Researcher: The target is VapC20, a bacterial endonuclease that cuts 23S rRNA, and our 94-residue minibinder covers a largely helical surface mixing greasy and polar side chains.

The target sequence is MKAFTDTSAWIALVDANDINHPLASHLWKLLISHGWSIFTTNYVLVETIAILQRRYGMSVVATFLQGLAPVQIGWISQELHTRGLNRFLHEHRRRLSLVDCTSFEFMLHEGIDFAYAFDDHFREFGFQLIREHNIHANTPPSSGGGL

The starting binder is QKEKAISALKFLFDFLKKEMEENGNGDVKDLLKELEELEKEFEEAAKKGELDKKKIKYFTKKLEKIMKKFEKKHGKNYHGAIDFAFFYILNYDQ

A model of the two together, with the target as the first chain:
């Protein structure tokens, strides 16, 4: 199963004072332990790194980057950039960023239905938010031995 | 997996020393000494090839305690980032 990670989730994971940190930390451990493929994009990472650097400094940035080892980083192609930009301009919404729009196009292109995010835009545009019940529901059962 | 955990601990020792030297004040001298003593213990165990899973967990817990003391004194918040970054390496299996 594949999960796309948004900036809101990266911030919630890294900042223990974020209101979503307890849930984000719990869901991260479930995703890893259930063998989910974790995706993000270079656009999401640029946004996340800029926020972490401004708020907490380079030591937190360096630590965050260490945590990306199990994460698959999608590089936004010129085609996905153009599709994201067209969606961004068409939607014409102040709170819907170009990063969000390129994330949606990346998810469609890669067939990713689940967003690990604390931003309602992902649900609004037809993606499912990662929560405990859909991690369990979409994880194949272990080989059914002595259960 | 052990090699990744040893590298992660080396990173954490260097990270905390740098933060204490750059962002600490006179109140961190005892804490920096505690960190340096723990680092010597870690380096000795590494040289002897004695860094098994139990030793790695011991050093991880000790570093976490030192980090939390420093954060409390100086209003910093590093433990979220470290838990995220190293959870699957430093806390594997338990």
């Amino acid at each position: 199963m594949k999960a796309f990670t948004d900036t809101s989730a990266w911030i919630a994971l890294v900042d223990a004072n974020d209101i979503n940190h307890p849930l984000a930390s719990h869901l991260w451990k479930l995703l890893i332990s259930h063998g989910w493929s974790i995706f993000t994009t270079n656009y999401v990472l640029v946004e996340t790194i800029a926020i972490l650097q401004r708020r907490y400094g380079m030591s937190v940035v360096a630590t965050f980057l260490q945590g990306l080892a199990p994460v698959q980083i999608g590089w936004i192609s010129q085609e996905l950039h153009t599709r994201g930009l067209n969606r961004f301009l068409h939607e014409h919404r102040r709170r819907l960023s170009l990063v969000d729009c390129t994330s949606f196009e990346f998810m469609l292109h890669e067939g990713i239905d689940f967003a690990y995010a604390f931003d309602d835009h992902f649900r609004e545009f037809g993606f499912q938010l990662i929560r405990e019940h859909n991690i369990h529901a979409n994880t194949p059962p272990s080989s059914g031995g002595g259960l | 997996q052990k090699e990744k955990a040893i590298s992660a601990l080396k990173f954490l020792f260097d990270f905390l020393k740098k933060e204490m030297e750059e962002n600490g004040n006179g109140d961190v001298k005892d804490l920096l000494k505690e960190l340096e003593e723990l680092e010597k213990e870690f380096e000795e165990a590494a040289k002897k090839g004695e860094l098994d899973k139990k030793k790695i967990k011991y050093f991880t817990k000790k570093l976490e305690k030192i980090m939390k003391k420093f954060e409390k004194k100086h209003g910093k918040n590093y433990h979220g980032a470290i838990d995220f970054a190293f959870f699957y390496i430093l806390n594997y299996d338990q």

Modeller: Every structure here is computed, and every verdict on binding comes from a prediction, not a measurement. Swapped residues are the binder's, and the partners they touch are the target's. Each mutant is compared with the baseline, the best design so far.

Researcher: Take alanine in place of Gly80, asparagine in place of Asp83 and valine in place of Ala85. Gly80 grazes the Val14 area, Asp83 has no steady partner, and Ala85 rests on Thr63. How does engagement change?

Modeller: It is predicted to weaken. No reliable pose emerges, so no single swap can be blamed.

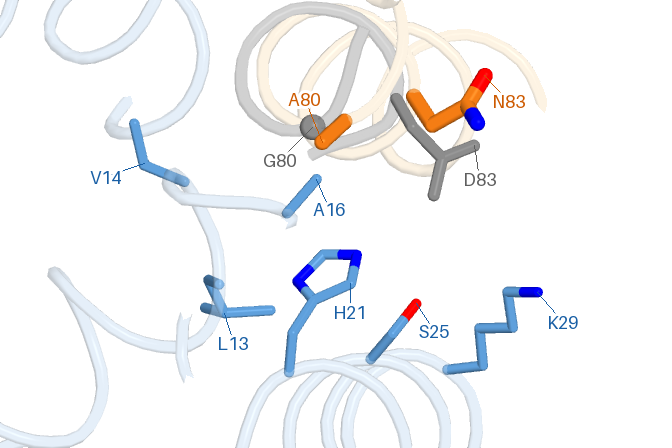
Alanine at 80 and asparagine at 83 near the target's Val14, Ala16 and Lys29, with old side chains gray, new ones orange and target residues blue. Dashes in these pictures mark polar contacts in a single prediction; the text counts only contacts that most of the models share.

Researcher: Is the interaction reinforced by tyrosine in place of Ile82, which skims Thr63, and arginine in place of Tyr88, which lies against Ile32?

Modeller: No, it is predicted to stay about the same, so the baseline stands. Tyr82 packs against Thr63 and Arg88 against Gly67 and Pro70, but hydrogen bonds to the target's Ser59 and Asp15 disappear. Gains and losses may cancel.

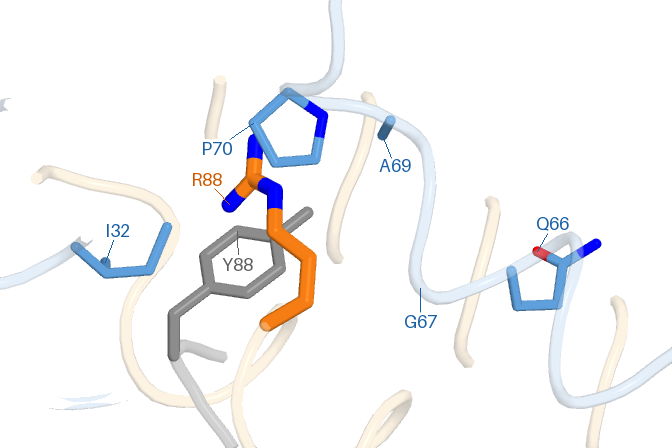
Arginine at 88 with the target's Ile32, Gly67 and Pro70.

Researcher: Consider leucine in place of Glu19, glycine in place of Asn77 and leucine in place of Tyr78. The originals hydrogen-bond to Ser59, hydrogen-bond to Asp15 and touch Val60, respectively. Tighter or looser?

Modeller: Looser, by prediction, with no dependable pose. Removing two hydrogen-bonding side chains and an aromatic ring together may be too much.

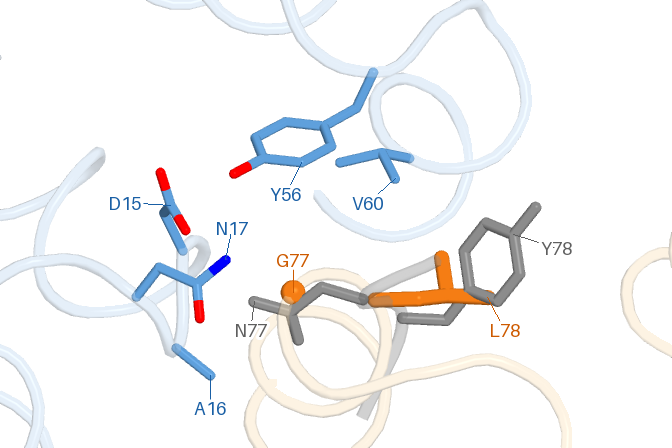
Glycine at 77 and leucine at 78 near the target's Asp15 and Val60.

Researcher: How would you classify threonine in place of Phe86 and asparagine in place of Phe87? Those rings lean on Gln66 and Lys29.

Modeller: Predicted binding decreases, and the binder finds no clear placement. Losing both rings might cost packing at the interface or within the binder.

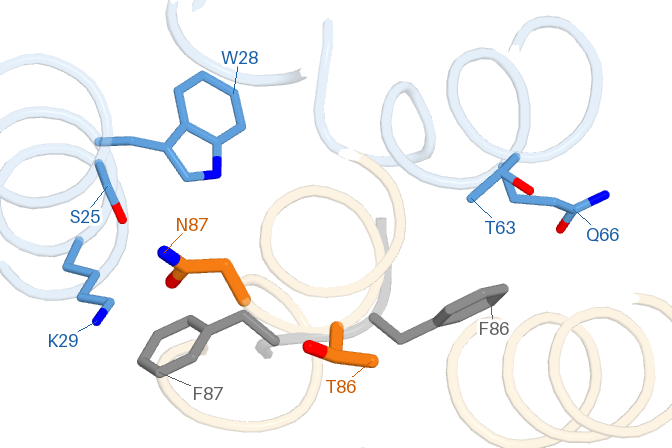
Threonine at 86 and asparagine at 87 near the target's Gln66 and Lys29.

Researcher: Rank histidine in place of Phe11, threonine in place of Glu19 and tyrosine in place of Phe84 against the baseline. Phe11 touches Gln66, Glu19 bonds to Ser59, and Phe84 sits among Trp10, Leu13, Trp28, Phe64 and Gly67.

Modeller: The baseline is predicted to bind more strongly, and the mutant's pose is uncertain. That greasy pocket may resist a hydroxyl, though the other swaps could contribute.

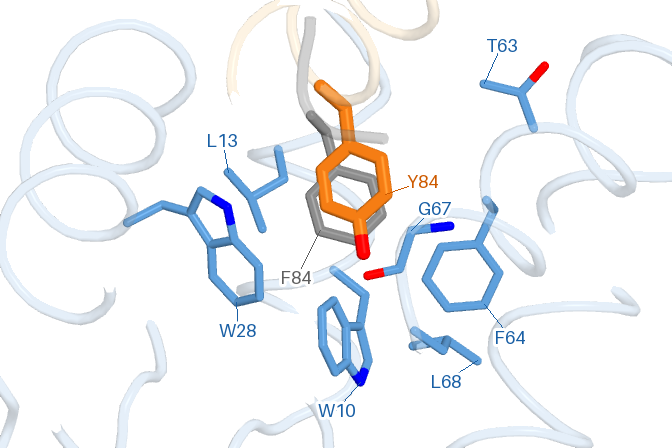
Tyrosine at 84 among the target's Trp10, Leu13, Trp28 and Phe64.

Researcher: What happens to engagement with tyrosine in place of Phe84, in that pocket, and asparagine in place of Phe86, beside Gln66?

Modeller: Modelled engagement weakens, again without a trustworthy pose. Both positions have now changed in two unsuccessful mutants, but neither alone.

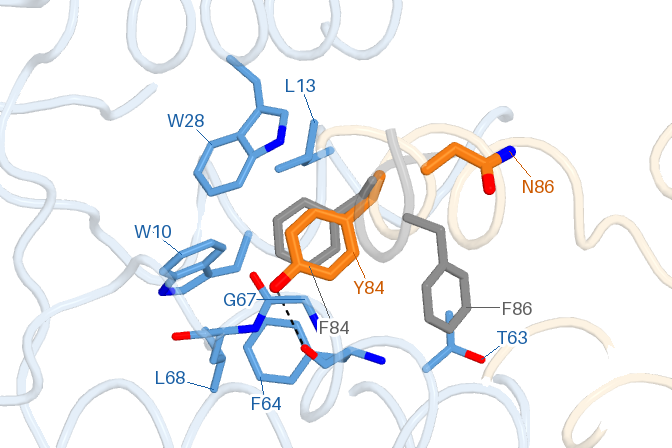
Tyrosine at 84 and asparagine at 86, with the target's Trp28, Thr63 and Phe64.

Researcher: Do valine in place of Ile82, valine in place of Ala85 and threonine in place of Tyr88 reinforce the interaction? Ile82 skims Thr63, Ala85 rests on it, and Tyr88 meets Ile32.

Modeller: Yes, reinforcement is predicted, and all three carry forward. Val82 still only skims, Val85 spans Thr63 and Gln66, and Thr88 hydrogen-bonds to Trp28 while touching Pro70. These compact side chains may fit more snugly, though the bond to Asp15 goes.

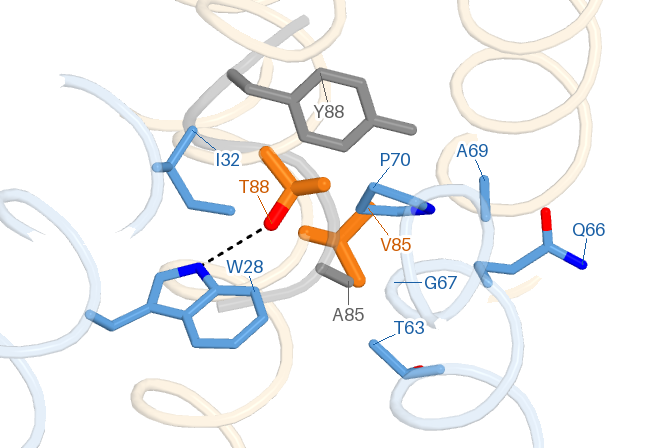
Valine at 85 and threonine at 88 with the target's Trp28, Thr63, Gln66 and Pro70.

Researcher: Is binding tighter or looser with arginine in place of Ser7, which brushes Gln66, and methionine in place of Thr88, the partner of Trp28 and Pro70?

Modeller: It is expected to be looser, and no convincing pose forms. Methionine lacks the hydroxyl that bonds to Trp28, a plausible cost, though arginine may share the blame.

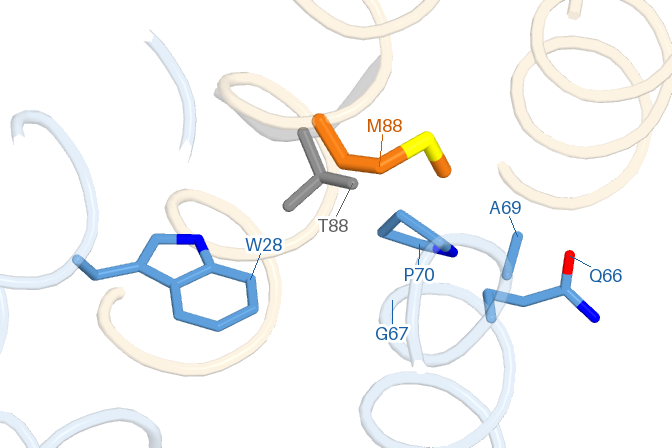
Methionine at 88 near the target's Trp28 and Pro70.

Researcher: Classify leucine in place of Phe15, which touches Ser59, with alanine in place of Gly80, which grazes Leu13, Val14, Ala16 and His21.

Modeller: Predicted binding increases, and both stay. Leu15 keeps Ser59, and Ala80 packs against Val14 and Ala16, although the binder's Ala81 loses a backbone hydrogen bond to Val14. The methyl may fill a small gap and steady the helix. Ala80 and Val85 now both look tolerable, casting suspicion on Asn83 in the first mutant.

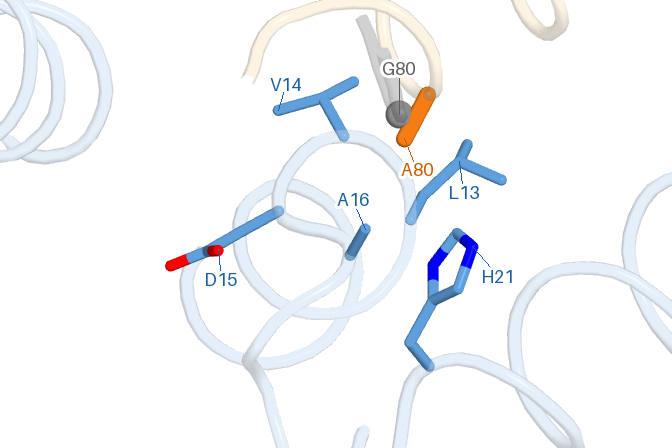
Alanine at 80 beside the target's Val14 and Ala16.

Researcher: Which ranks higher, the baseline or threonine in place of Val82, barely reaching Thr63, plus histidine in place of the pocket's Phe84?

Modeller: The baseline, in the prediction. His84 keeps Leu13, Val14 and Trp28 but loses Trp10, Phe64 and Gly67, and the binder's Asp83 loses a salt bridge to Lys29. A smaller, polar ring probably fills the pocket poorly.

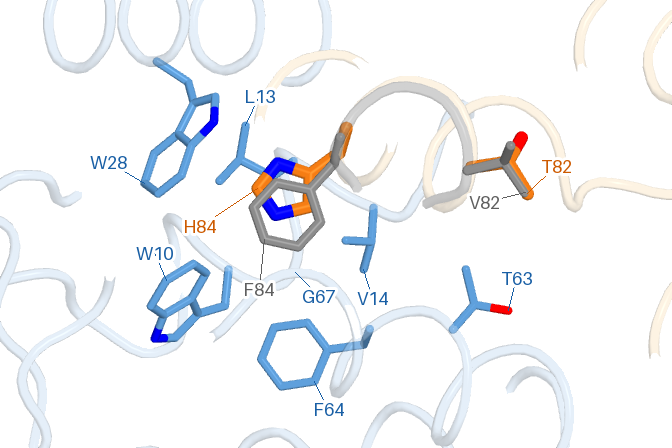
Histidine at 84 and threonine at 82 with the target's Trp10, Trp28, Thr63 and Phe64.

Researcher: Take lysine in place of Ser7, serine in place of Ala8, lysine in place of Glu19 and proline in place of Asn77. Ser7 has no steady partner, Ala8 brushes Gln66, Glu19 bonds to Ser59, and Asn77 skims the Ala16 area. How does engagement respond?

Modeller: It is predicted to strengthen, making this the baseline. Ser8 hydrogen-bonds to Gln66 and its backbone, Lys7 brushes it, and Lys19 and Pro77 make no steady contact. Anchoring the first helix at Gln66 may outweigh losing Ser59 and the Lys29 salt bridge.

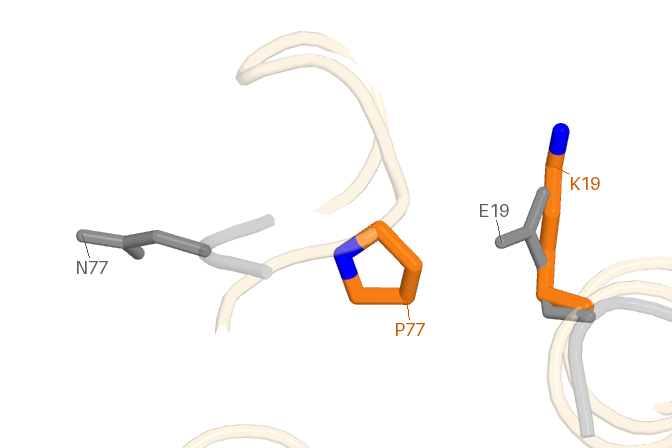
Proline at 77 and lysine at 19, with the old binder overlaid on the new pose and no target residue near enough to draw.

Researcher: Is the interaction reinforced by methionine in place of Gln1 and lysine in place of Glu50? Neither original has a steady partner.

Modeller: No, the model suggests it is undermined. Neither newcomer finds a partner, but the pose shifts and Ser8 loses its bonds to Gln66. The contacts don't explain the shift.

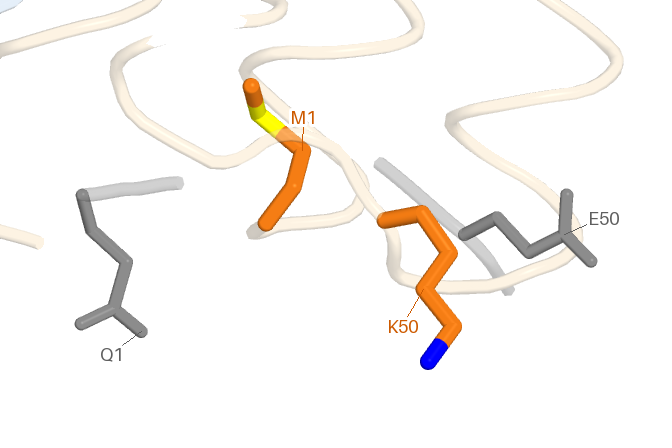
Methionine at 1 and lysine at 50, with the old binder overlaid on the new pose and no target residue within drawing range.

Researcher: Tighter or looser with phenylalanine in place of Ala5, lysine in place of Asp30 and valine in place of Tyr78? None currently holds the target.

Modeller: Tighter, as modelled, and all are kept. Only Phe5 gains partners, Ala69 and Pro70, so covering that nonpolar loop is the likeliest reason.

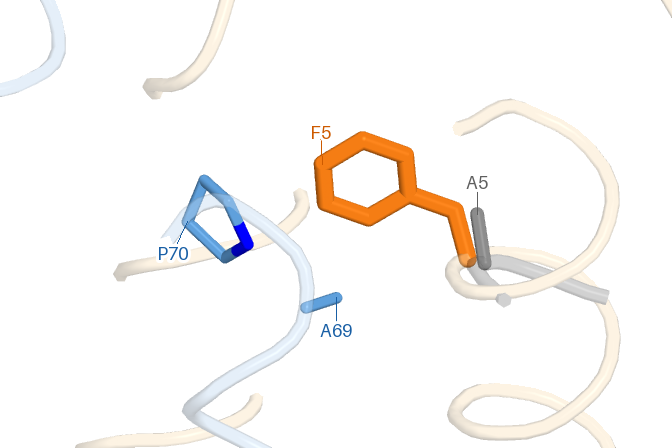
Phenylalanine at 5 beside the target's Ala69 and Pro70.

Researcher: Classify arginine in place of Lys7, which brushes Gln66, with valine in place of Phe11, which covers Ala62, Thr63 and Gln66.

Modeller: Predicted binding decreases sharply. Arg7 has no steady contact, Val11 keeps only Gln66, and the binder's Phe5 slips off Pro70. Valine seems too short to span that helix face.

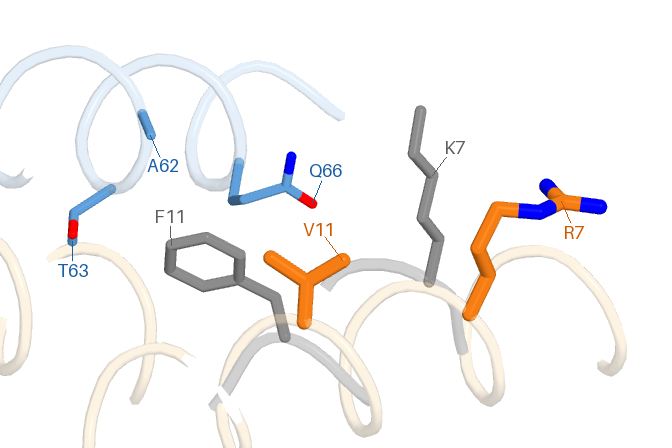
Valine at 11 and arginine at 7 with the target's Ala62, Thr63 and Gln66.

Researcher: Rank methionine in place of Gln1 and proline in place of Asp93 against the baseline. Gln1 now grazes Ala69 and Pro70, and Asp93 grazes Ile32.

Modeller: The mutant appears stronger in the prediction and becomes the baseline. Met1 packs against Ala69 and Pro70, though Phe5 leaves Pro70, and the binder's Pro93 and Tyr92 settle on Ile32. Nonpolar ends plausibly suit these greasy edges. Met1's earlier setback may reflect Lys50 or the different background.

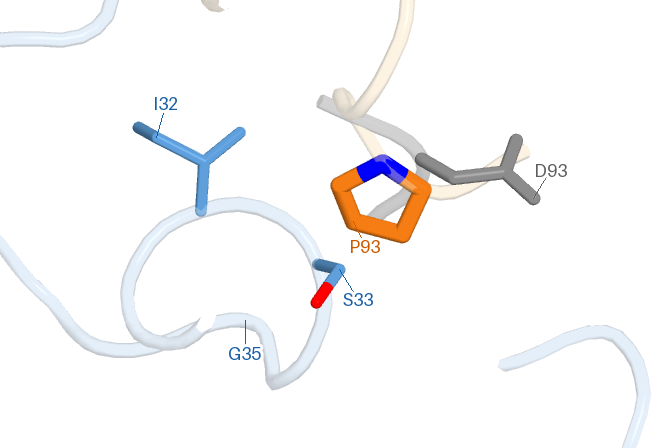
Proline at 93 near the target's Ile32, Ser33 and Gly35.

Researcher: How does engagement change with tyrosine in place of Lys4, tyrosine in place of Ala80 and valine in place of Asn91? Lys4 touches Ala69, and Ala80 touches Val14 and Ala16. Asn91 meets Lys29 and Ile32, with a backbone hydrogen bond to Ser33.

Modeller: It is predicted to weaken greatly. Tyr4 keeps Ala69, and Val91 loses the Ser33 bond. Tyr80 reaches Asp15, Ala16 and Tyr56 and bonds to Asn17, but both it and the binder's Phe84 lose Val14. Its bulk may disturb the seating despite the added contacts.

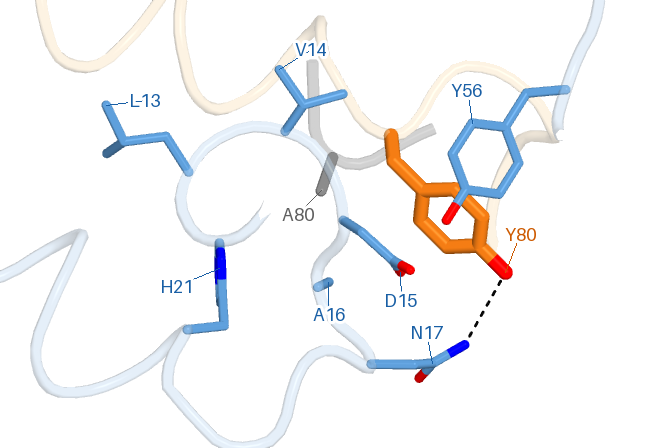
Tyrosine at 80 among the target's Val14, Asp15, Ala16, Asn17 and Tyr56.

Researcher: Is the interaction reinforced by leucine in place of Lys53, which has no steady partner, and aspartate in place of Phe87, which lies against Ser25 and Lys29?

Modeller: Yes, by prediction, and both are retained. Asp87 touches Lys29 and may complement its charge, though no salt bridge appears. Leu53 stays off the target, so any contribution is probably indirect.

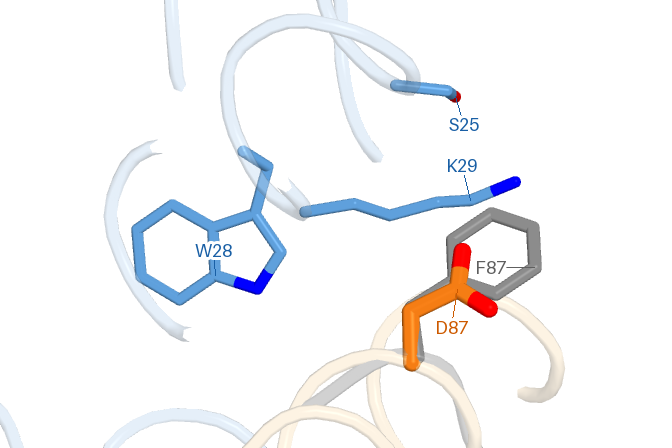
Aspartate at 87 with the target's Ser25, Trp28 and Lys29.

Researcher: Consider arginine in place of Lys4, tyrosine in place of Phe5, valine in place of Ser8 and leucine in place of Phe84. The first two originals touch Ala69, Ser8 bonds to Gln66, and Phe84 fills the pocket. Tighter or looser?

Modeller: Far looser, as computed. Arg4 bonds to Ala69's backbone and Tyr5 keeps its contact, but Val8 merely touches Gln66, and Leu84 retains only Leu13, Trp28 and Gly67. Weakening two anchors together probably explains it.

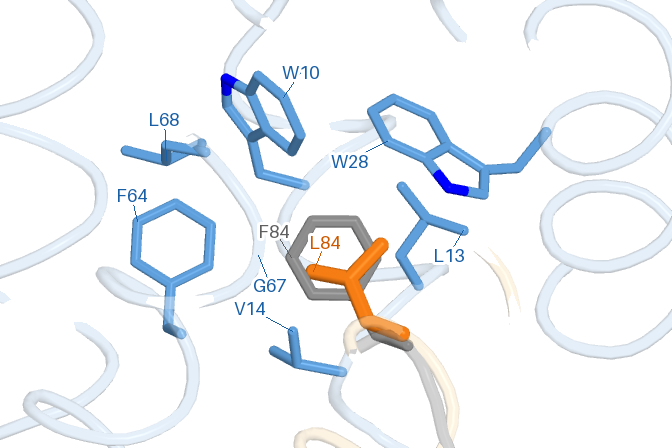
Leucine at 84 among the target's Trp10, Leu13, Trp28 and Phe64.

Researcher: Which design is best overall?

Modeller: The mutant that introduces Leu53 and Asp87. It is predicted to bind far better than the start, with a confidently modelled interface.

Its sequence is MKEKFIKSLKFLFDLLKKKMEENGNGDVKKLLKELEELEKEFEEAAKKGELDLKKIKYFTKKLEKIMKKFEKKHGKPVHAAVDFVFDTILNYPQ

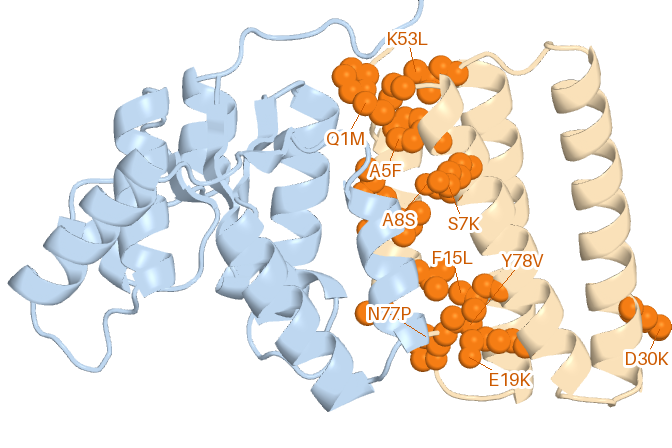
The final complex, with the target pale blue, the binder pale orange and side chains that differ from the start as orange spheres.

Researcher: What does this target want from a binder?

Modeller: The predictions favor phenylalanine at binder position 84, in the pocket lined by Trp10, Leu13, Val14, Trp28, Phe64 and Gly67. Around it they favor compact residues: alanine at 80 against Val14, valine at 85 against Thr63, and threonine at 88 bonding to Trp28. On the first helix, they favor Phe11 across Ala62, Thr63 and Gln66, and Ser8 bonding to Gln66. At the edges, Met1, Phe5, Tyr92 and Pro93 cover the target's nonpolar Ala69, Pro70 and Ile32, while Asp87 sits by Lys29.

They disfavor polar or smaller replacements at 84 and 11, polar residues at 86, bulk at 80, and losing the hydroxyls at 8 and 88. Since the swaps all come in groups, each preference remains an inference.